Client: The target is a Ref family protein from Endozoicomonas, and the binder is an 81-residue minibinder.
Target sequence: MKRQQYKNLAASIGCLACEKMNMPGTPAQLHHPRAGQGMAQRASDYDVIPLCREHHQGSVLSVHMTPVEFKFLFGTEQQLSDETRQRVADLKQQSIGGSYD
Starting binder sequence: QQILSSKELLEMVLELIRRAINNLDSPKDAAKELAKHVDDDEIKKLLEELIKIPKDDIQEIKRVLKELYRVVKQAAKAEQQ

Here is the predicted structure of the unmutated complex.
Amino acid sequence: MKRQQYKNLAASIGCLACEKMNMPGTPAQLHHPRAGQGMAQRASDYDVIPLCREHHQGSVLSVHMTPVEFKFLFGTEQQLSDETRQRVADLKQQSIGGSYD
Amino acid sequence: QQILSSKELLEMVLELIRRAINNLDSPKDAAKELAKHVDDDEIKKLLEELIKIPKDDIQEIKRVLKELYRVVKQAAKAEQQ
């Protein structure tokens, strides 16, 4: 799967933190757990976690500003990255199998 | 007793989370005190639920804290109308 297709599918999931609070469908940004320069950043595109602005960079419960509290409630960045990969794989499998109305 | 604003309540929820993480104090004592300053029935119910959870049931503590955070955020949003 190409990086841009992966990122598009990851973003379509919505904020994982909001979903874990029973508030699905919140528009998401893509958080890079260990963003680097050049090739390191390209590889990290498959590690992205979809989070709304609040849970990405907000002052209360965000991966950026309150990482300890965020991890406690929502899981580690590795866990969320793994969940995102599984969800993207499931979405791709659904499009290959088609859908019925 | 003085009733907390939704912003103050959100900060107190963050304190409950920190106590659950650090194990320095039981979140139960803070939850009991917080309940005296809340007039929302759903928030009161969640605080009472938190008080009853055994200290070592971390998964239930996390579940209730997530739900409490959600409810307090929704109350804060409604007050802006």
């Amino acid at each position: 799967m190409k990086r841009q297709q992966y990122k598009n599918l990851a973003a379509s999931i919505g904020c994982l933190a909001c979903e874990k609070m029973n508030m699905p469908g919140t528009p998401a940004q893509l958080h890079h757990p260990r963003a680097g320069q050049g090739m390191a950043q390209r590889a990290s595109d498959y590690d992205v976690i979809p989070l709304c602005r609040e849970h990405h960079q907000g002052s209360v419960l965000s991966v950026h500003m309150t990482p300890v509290e965020f991890k406690f409630l929502f899981g580690t960045e590795q866990q969320l990255s793994d969940e995102t990969r599984q969800r993207v794989a499931d979405l791709k499998q659904q499009s290959i199998g088609g859908s019925y109305d | 007793q003085q009733i907390l604003s939704s912003k103050e309540l959100l900060e107190m929820v963050l304190e409950l989370i920190r106590r659950a993480i650090n194990n320095l104090d039981s979140p139960k004592d803070a939850a009991k005190e917080l309940a005296k300053h809340v007039d929302d029935d759903e928030i009161k119910k969640l605080l009472e639920e938190l008080i009853k959870i055994p200290k070592d049931d971390i998964q239930e503590i996390k579940r209730v804290l997530k739900e409490l955070y959600r409810v307090v955020k929704q109350a804060a949003k409604a007050e802006q109308q």

Consultant: Every structure and every outcome we discuss is computed; none has been measured.

Client: The starting sequence is our first parent sequence. Round one is K66I. Lys66 sits on the binder's helix 4 and packs against the target's Leu73 and Phe74. Does K66I reduce the binder's affinity for the target?

Consultant: No, predicted affinity seems steady, so the parent sequence stays. Ile66 still packs on the target's Leu73 and swaps Phe74 for Met21. Probably a bulky nonpolar side chain can replace lysine's long carbon chain here, and the positive charge matters little.

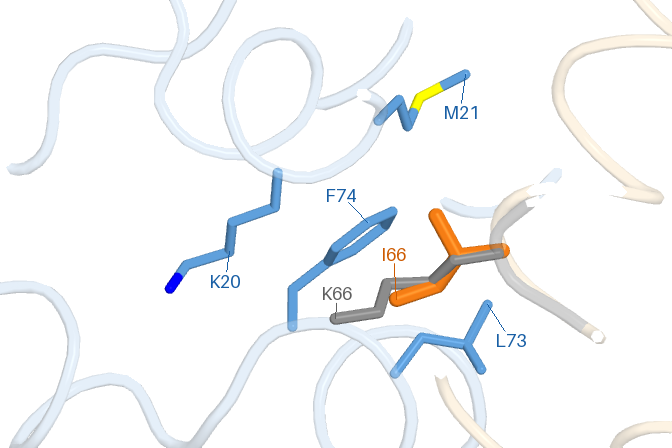
Close-up of K66I, with the old side chain in gray, the new one in orange and the target's Lys20, Met21, Leu73 and Phe74 in blue. Here and below, any dashes link polar atoms that lie close in one sampled model; the discussion ignores those that don't recur across predictions.

Client: Next is R18M, on helix 1. Arg18 packs against the target's Glu69 and forms a salt bridge with it. What's the binding verdict on R18M?

Consultant: Unfavorable: much weaker predicted binding, and the parent sequence is unchanged. Met18 still lies against Glu69, but it has no charge to offer that acid, which is the likely cost. The binder's neighboring Ile17 also loses its contact with the target's Leu61.

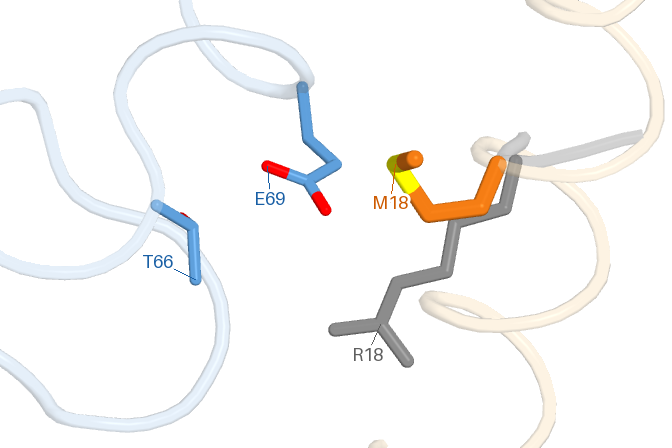
Close-up of R18M beside the target's Thr66 and Glu69.

Client: Back to Lys66, which rests on the target's Leu73 and Phe74, this time with K66S. Rank it against the parent sequence: which binds the target more strongly?

Consultant: The parent sequence, by a plain margin in the predictions, so it stays. Ser66 only grazes the target's Leu73 and no longer meets Phe74. Serine is probably too short to cover the nonpolar surface that lysine and isoleucine both reach.

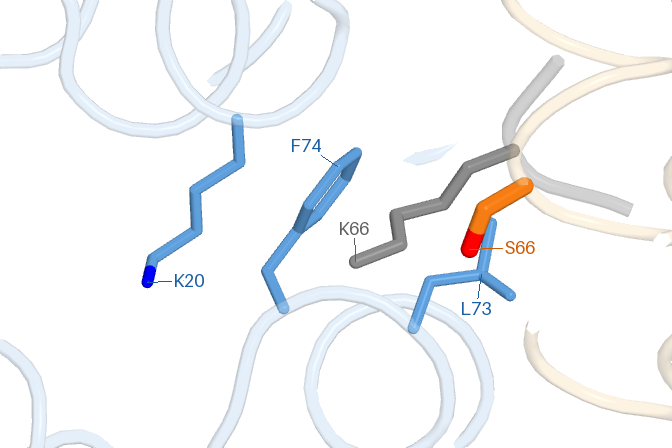
Close-up of K66S beside the target's Lys20, Leu73 and Phe74.

Client: The following round combines three helix 4 substitutions: L65Q, K66N and K73M. Leu65 has slight contact with the target's Phe72 and Leu73, Lys66 packs on Leu73 and Phe74, and Lys73 forms a salt bridge with the target's Glu54. If we introduced all three, should we expect the binder to improve?

Consultant: No, expect a steep decline, as predicted; we keep the parent sequence. The model finds no placement it trusts for the variant, so there are no new contacts to read. The set removes a nonpolar side chain and two positive charges, which may hurt together, but this round can't divide the blame.

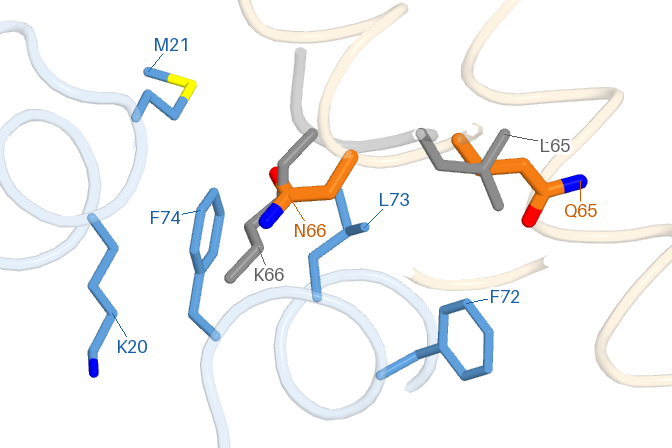
Close-up of L65Q and K66N beside the target's Lys20, Met21, Phe72, Leu73 and Phe74.

Client: Another triple: A20V on helix 1, with K62N and Y69G on helix 4. Ala20 and Lys62 both pack on the target's Phe72. Tyr69 packs on the target's Met21 and Leu61 and hydrogen-bonds to Glu54 and His55. I'd welcome your opinion on whether the set pushes affinity up or down.

Consultant: Down, and far down, in the predictions. The parent sequence holds. Again the model settles on no reliable pose. Y69G strips away a whole aromatic side chain with its hydroxyl, a plausible contributor, though the other two substitutions could share the damage.

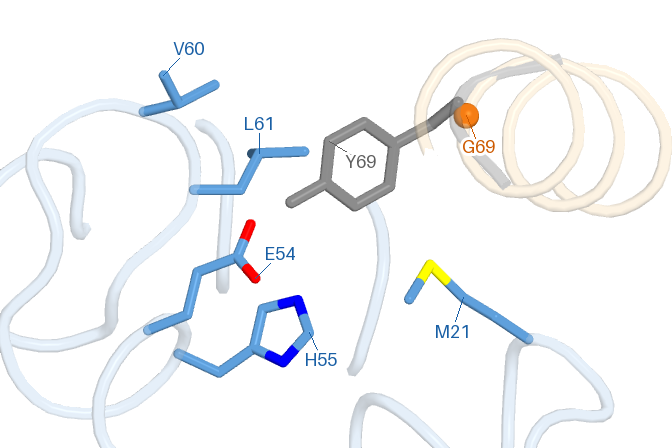
Close-up of Y69G, laid onto the earlier design's pose, beside the target's Met21, Glu54, His55, Val60 and Leu61.

Client: Now L65G alone. Leu65 touches the target's Phe72 and Leu73 only lightly. Does L65G reduce the binder's affinity?

Consultant: Yes, predicted affinity falls sharply, and the parent sequence stays. No dependable pose emerges. Glycine removes the nonpolar side chain and tends to loosen a helix; either could explain a loss larger than those light contacts suggest.

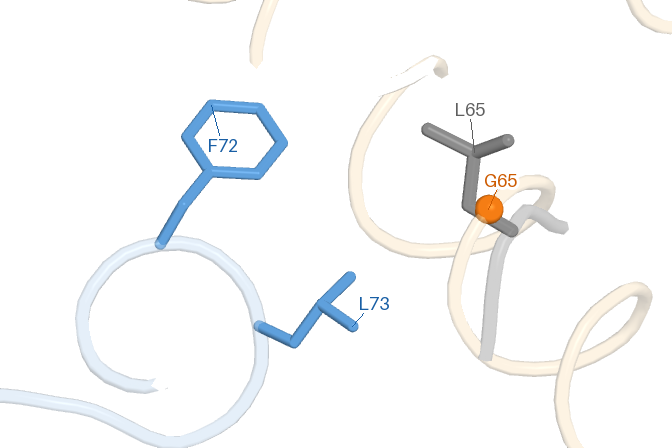
Close-up of L65G beside the target's Phe72 and Leu73.

Client: R18A returns to the arginine that is salt-bridged to the target's Glu69. What's the binding verdict?

Consultant: Unfavorable: plainly weaker predicted binding, so no change of parent sequence. Ala18 scarcely reaches Glu69, and the charge pairing is gone, which probably accounts for the loss. The contacts don't show why alanine is predicted to do less harm here than methionine.

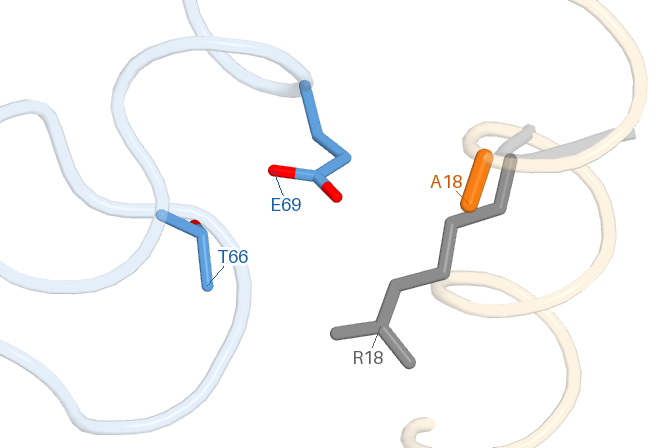
Close-up of R18A beside the target's Thr66 and Glu69.

Client: Next come L14G, K62R and Y69I together. Leu14, on helix 1, packs on the target's Glu69; Lys62 packs on Phe72; Tyr69 packs on Met21 and Leu61 and hydrogen-bonds to Glu54 and His55. Rank the variant against the parent sequence: which binds more strongly?

Consultant: The parent sequence, by a wide predicted margin, and it remains our reference. Gly14 has no steady contact with the target. Arg62 hydrogen-bonds to the backbone of the target's Phe72 and packs on Leu73. Ile69 keeps only Met21, and although the binder's Lys73 gains a hydrogen bond to the target's His55, Ile17 loses Leu61. Isoleucine can't hydrogen-bond through its side chain as tyrosine does, a likely part of the loss, but the three effects remain entangled.

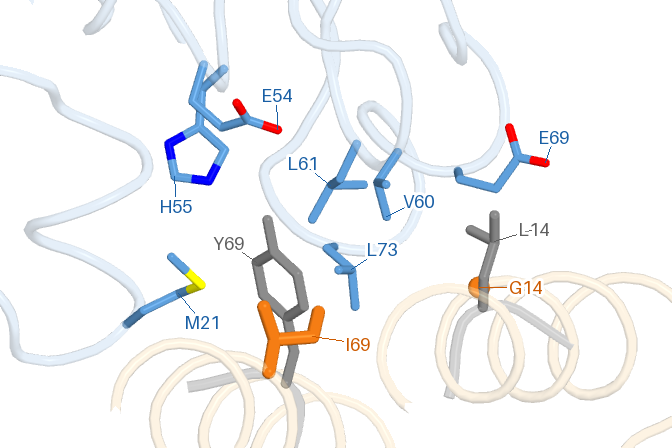
Close-up of L14G and Y69I beside the target's Met21, Glu54, His55, Val60, Leu61, Glu69 and Leu73.

Client: Then K62L by itself, replacing the lysine that packs on the target's Phe72. If we introduced it, should we expect the binder to improve?

Consultant: No, expect a large decline, according to the predictions; the parent sequence stands. The variant has no trustworthy pose. Leucine lacks lysine's charge and length, but the contacts don't tell us why that should cost so much.

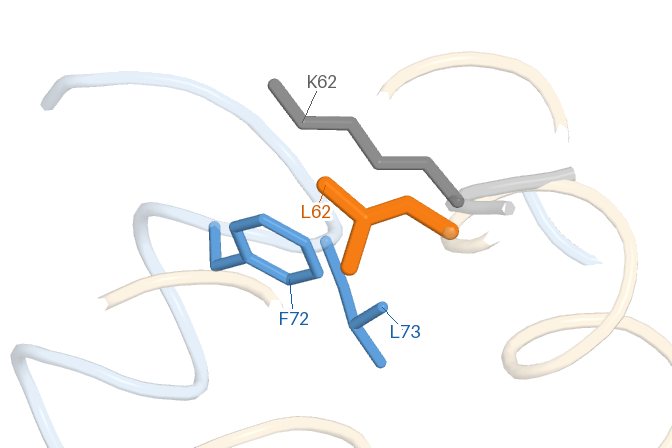
Close-up of K62L, laid onto the earlier design's pose, beside the target's Phe72 and Leu73.

Client: I17N is on helix 1. Ile17 packs on four target residues: Leu61, Glu69, Phe72 and Leu73. Does this push affinity up or down?

Consultant: Down, by a large predicted amount, so the parent sequence is kept. Asn17 hydrogen-bonds to the backbone of the target's Glu69 and still packs on Glu69 and Leu73, but contact with Leu61 and Phe72 disappears. A polar side chain is probably a poor match for this largely nonpolar pocket, even with a hydrogen bond gained.

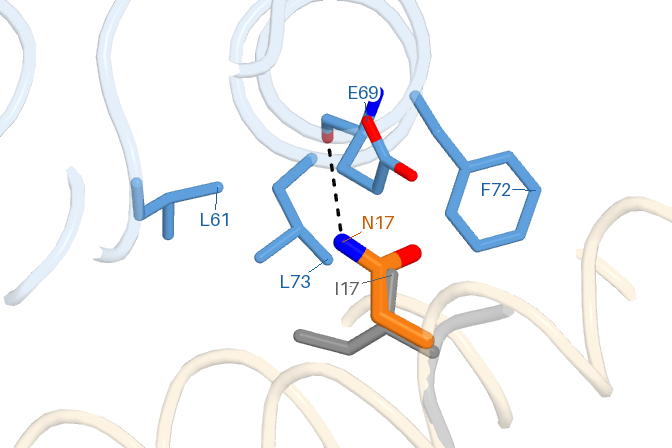
Close-up of I17N beside the target's Leu61, Glu69, Phe72 and Leu73.

Client: Another combination: L14Y and R18P on helix 1, with R70N on helix 4. Leu14 packs on the target's Glu69, Arg18 is salt-bridged to that same residue, and Arg70 packs on Met21 and Met23. Does the set reduce affinity?

Consultant: No, predicted affinity seems steady, and the parent sequence carries on. Tyr14 packs on the target's Val60, Leu61 and Glu69, while Pro18 hardly meets Glu69. Asn70 packs on Met21 and hydrogen-bonds to its backbone, and the binder's Lys66 gains a hydrogen bond to the backbone of Leu73. Against that, Tyr69 loses Met21 and its hydrogen bonds to Glu54 and His55. The larger Tyr14 may offset some losses, but no single substitution can be judged.

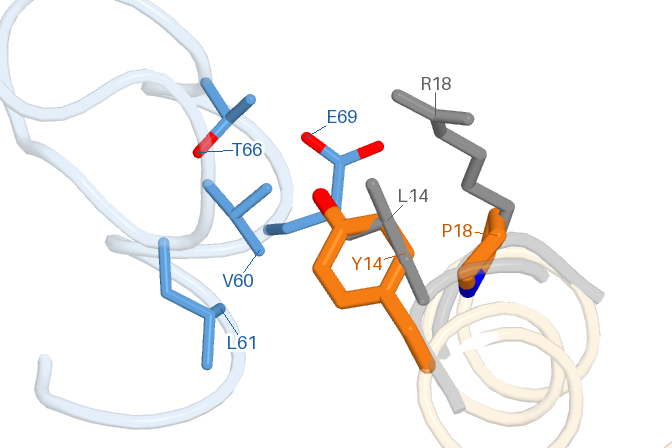
Close-up of L14Y and R18P beside the target's Val60, Leu61, Thr66 and Glu69.

Client: At position 17 again, I17V. Ile17 touches the target's Leu61, Glu69, Phe72 and Leu73. What's the binding verdict?

Consultant: Favorable: stronger predicted binding, so I17V joins the parent sequence. Val17 packs on just Glu69 and Leu73, while the binder's Tyr69 gains contact with the target's Phe74. Valine stays nonpolar but is slightly smaller, which may let the surroundings fit better; the contact list alone doesn't explain the gain.

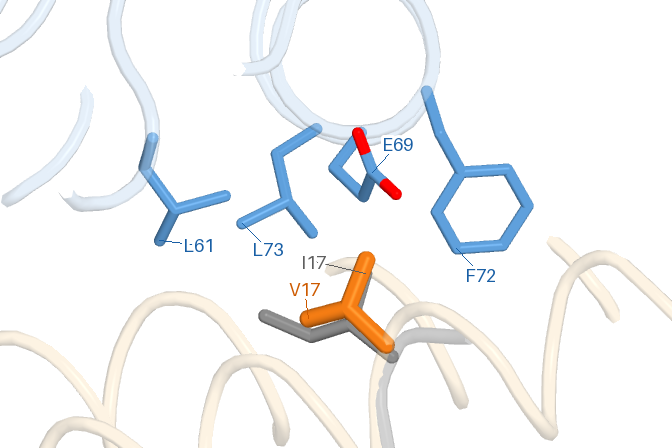
Close-up of I17V beside the target's Leu61, Glu69, Phe72 and Leu73.

Client: With Val17 in place, we try E11Q on helix 1, P27M on helix 2 and I58V on helix 4. Glu11 and Pro27 have no steady target contact; Ile58 packs on the target's Phe72. Rank the variant against the parent sequence.

Consultant: The variant appears stronger in the predictions, and all three substitutions are carried forward. Gln11 lightly touches the target's Ser59 and Val60, Met27 remains out of contact, and Val58 still packs on Phe72. Keeping a nonpolar side chain at 58 probably preserves that contact, but which substitution brings the gain is unresolved.

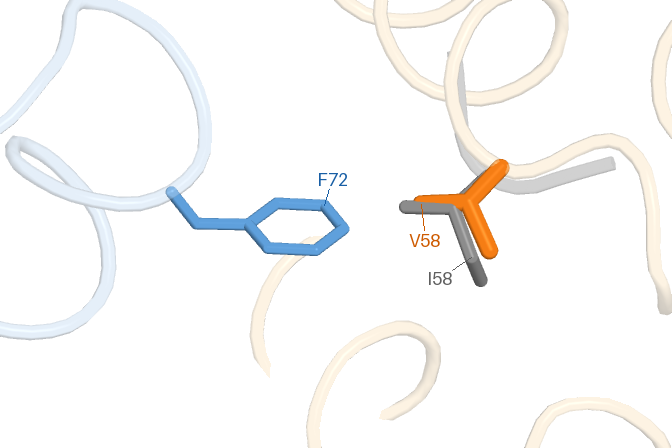
Close-up of I58V beside the target's Phe72.

Client: On that new parent sequence come N23S, in a loop, with K66I and K77R on helix 4. Asn23 and Lys77 have no steady target contact, and Lys66 packs on Leu73 and Phe74. Should we expect improvement?

Consultant: No, expect no meaningful change in predicted binding; the parent sequence stays. Ile66 packs on the target's Met21, Leu73 and Phe74, Arg77 brushes Met23 and Glu54, and Ser23 stays clear of the target. The binder's Leu10 also gains contact with Val60. The extra contacts are probably too minor, or too evenly offset, to matter.

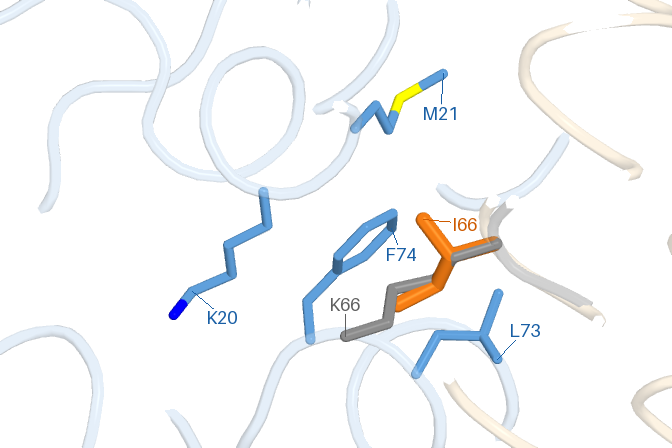
Close-up of K66I, from the round with N23S and K77R, beside the target's Lys20, Met21, Leu73 and Phe74.

Client: N22R is at helix 1, where Asn22 has no steady target contact. Up or down?

Consultant: Down, and by a lot, in the predictions, so the parent sequence is retained. Arg22 doesn't contact the target either, yet the whole pose shifts: Leu14 loses the target's Leu61 and Thr66, and Val58 loses Phe72. The larger, charged side chain may disturb how the binder sits, though the contacts don't show how.

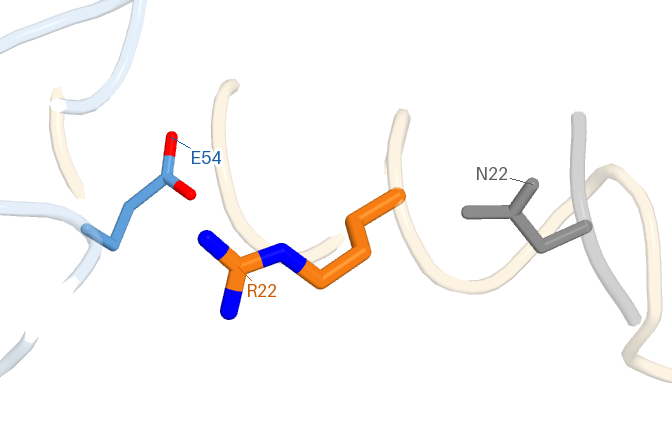
Close-up of N22R, with the old binder laid onto the new pose, beside the target's Glu54.

Client: K66I alone, now on the current parent sequence, where Lys66 packs on the target's Leu73 and Phe74. Does it reduce affinity?

Consultant: No, predicted affinity seems steady, and the parent sequence is unchanged. Ile66 keeps both contacts and adds Met21. As before, nonpolar bulk seems to serve as well as lysine, without a clear advantage.

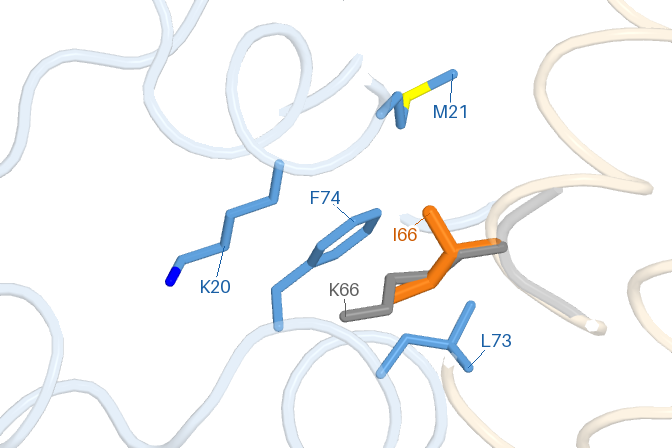
Close-up of K66I on the current parent sequence, beside the target's Lys20, Met21, Leu73 and Phe74.

Client: Which design finishes best?

Consultant: The starting sequence plus I17V, E11Q, P27M and I58V, predicted to bind better than the start.
Final binder sequence: QQILSSKELLQMVLELVRRAINNLDSMKDAAKELAKHVDDDEIKKLLEELIKIPKDDVQEIKRVLKELYRVVKQAAKAEQQ

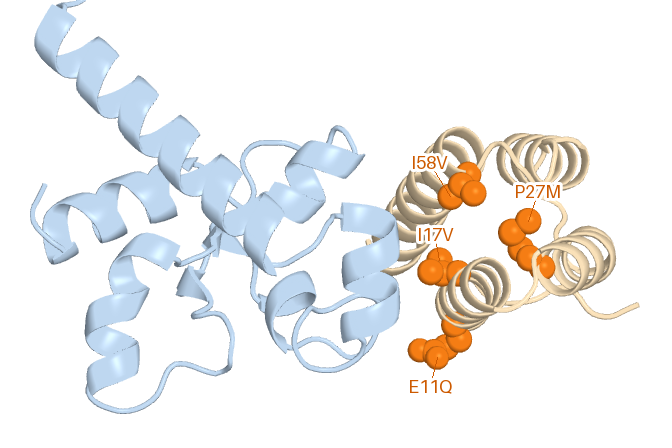
The whole final complex, with the target in pale blue, the binder in pale orange and the side chains that differ from the start as orange spheres.

Client: So what does this target want from a binder?

Consultant: The predictions favor two helices, 1 and 4, gripping a nonpolar patch edged with acids. At 17, use a modest nonpolar side chain: valine beats isoleucine, and asparagine fails. Keep leucine at 65, where glycine alone is very costly. At 66, lysine and isoleucine look equivalent, while serine is too small.

For charge, favor arginine at 18, facing the target's Glu69. Methionine and alanine both lose there, although proline is tolerated in one combination. Keep lysine at 62, since leucine alone does badly. Lys73 faces Glu54 and is worth keeping, but its replacement was tested only in a group.

Tyr69 packs on the patch and hydrogen-bonds to His55 in the final design. Both rounds replacing it decline sharply, always with other substitutions, so its importance is likely, not isolated. Valine at 58 keeps contact with Phe72. Finally, avoid arginine at 22: a position that doesn't touch the target can still upset the predicted pose.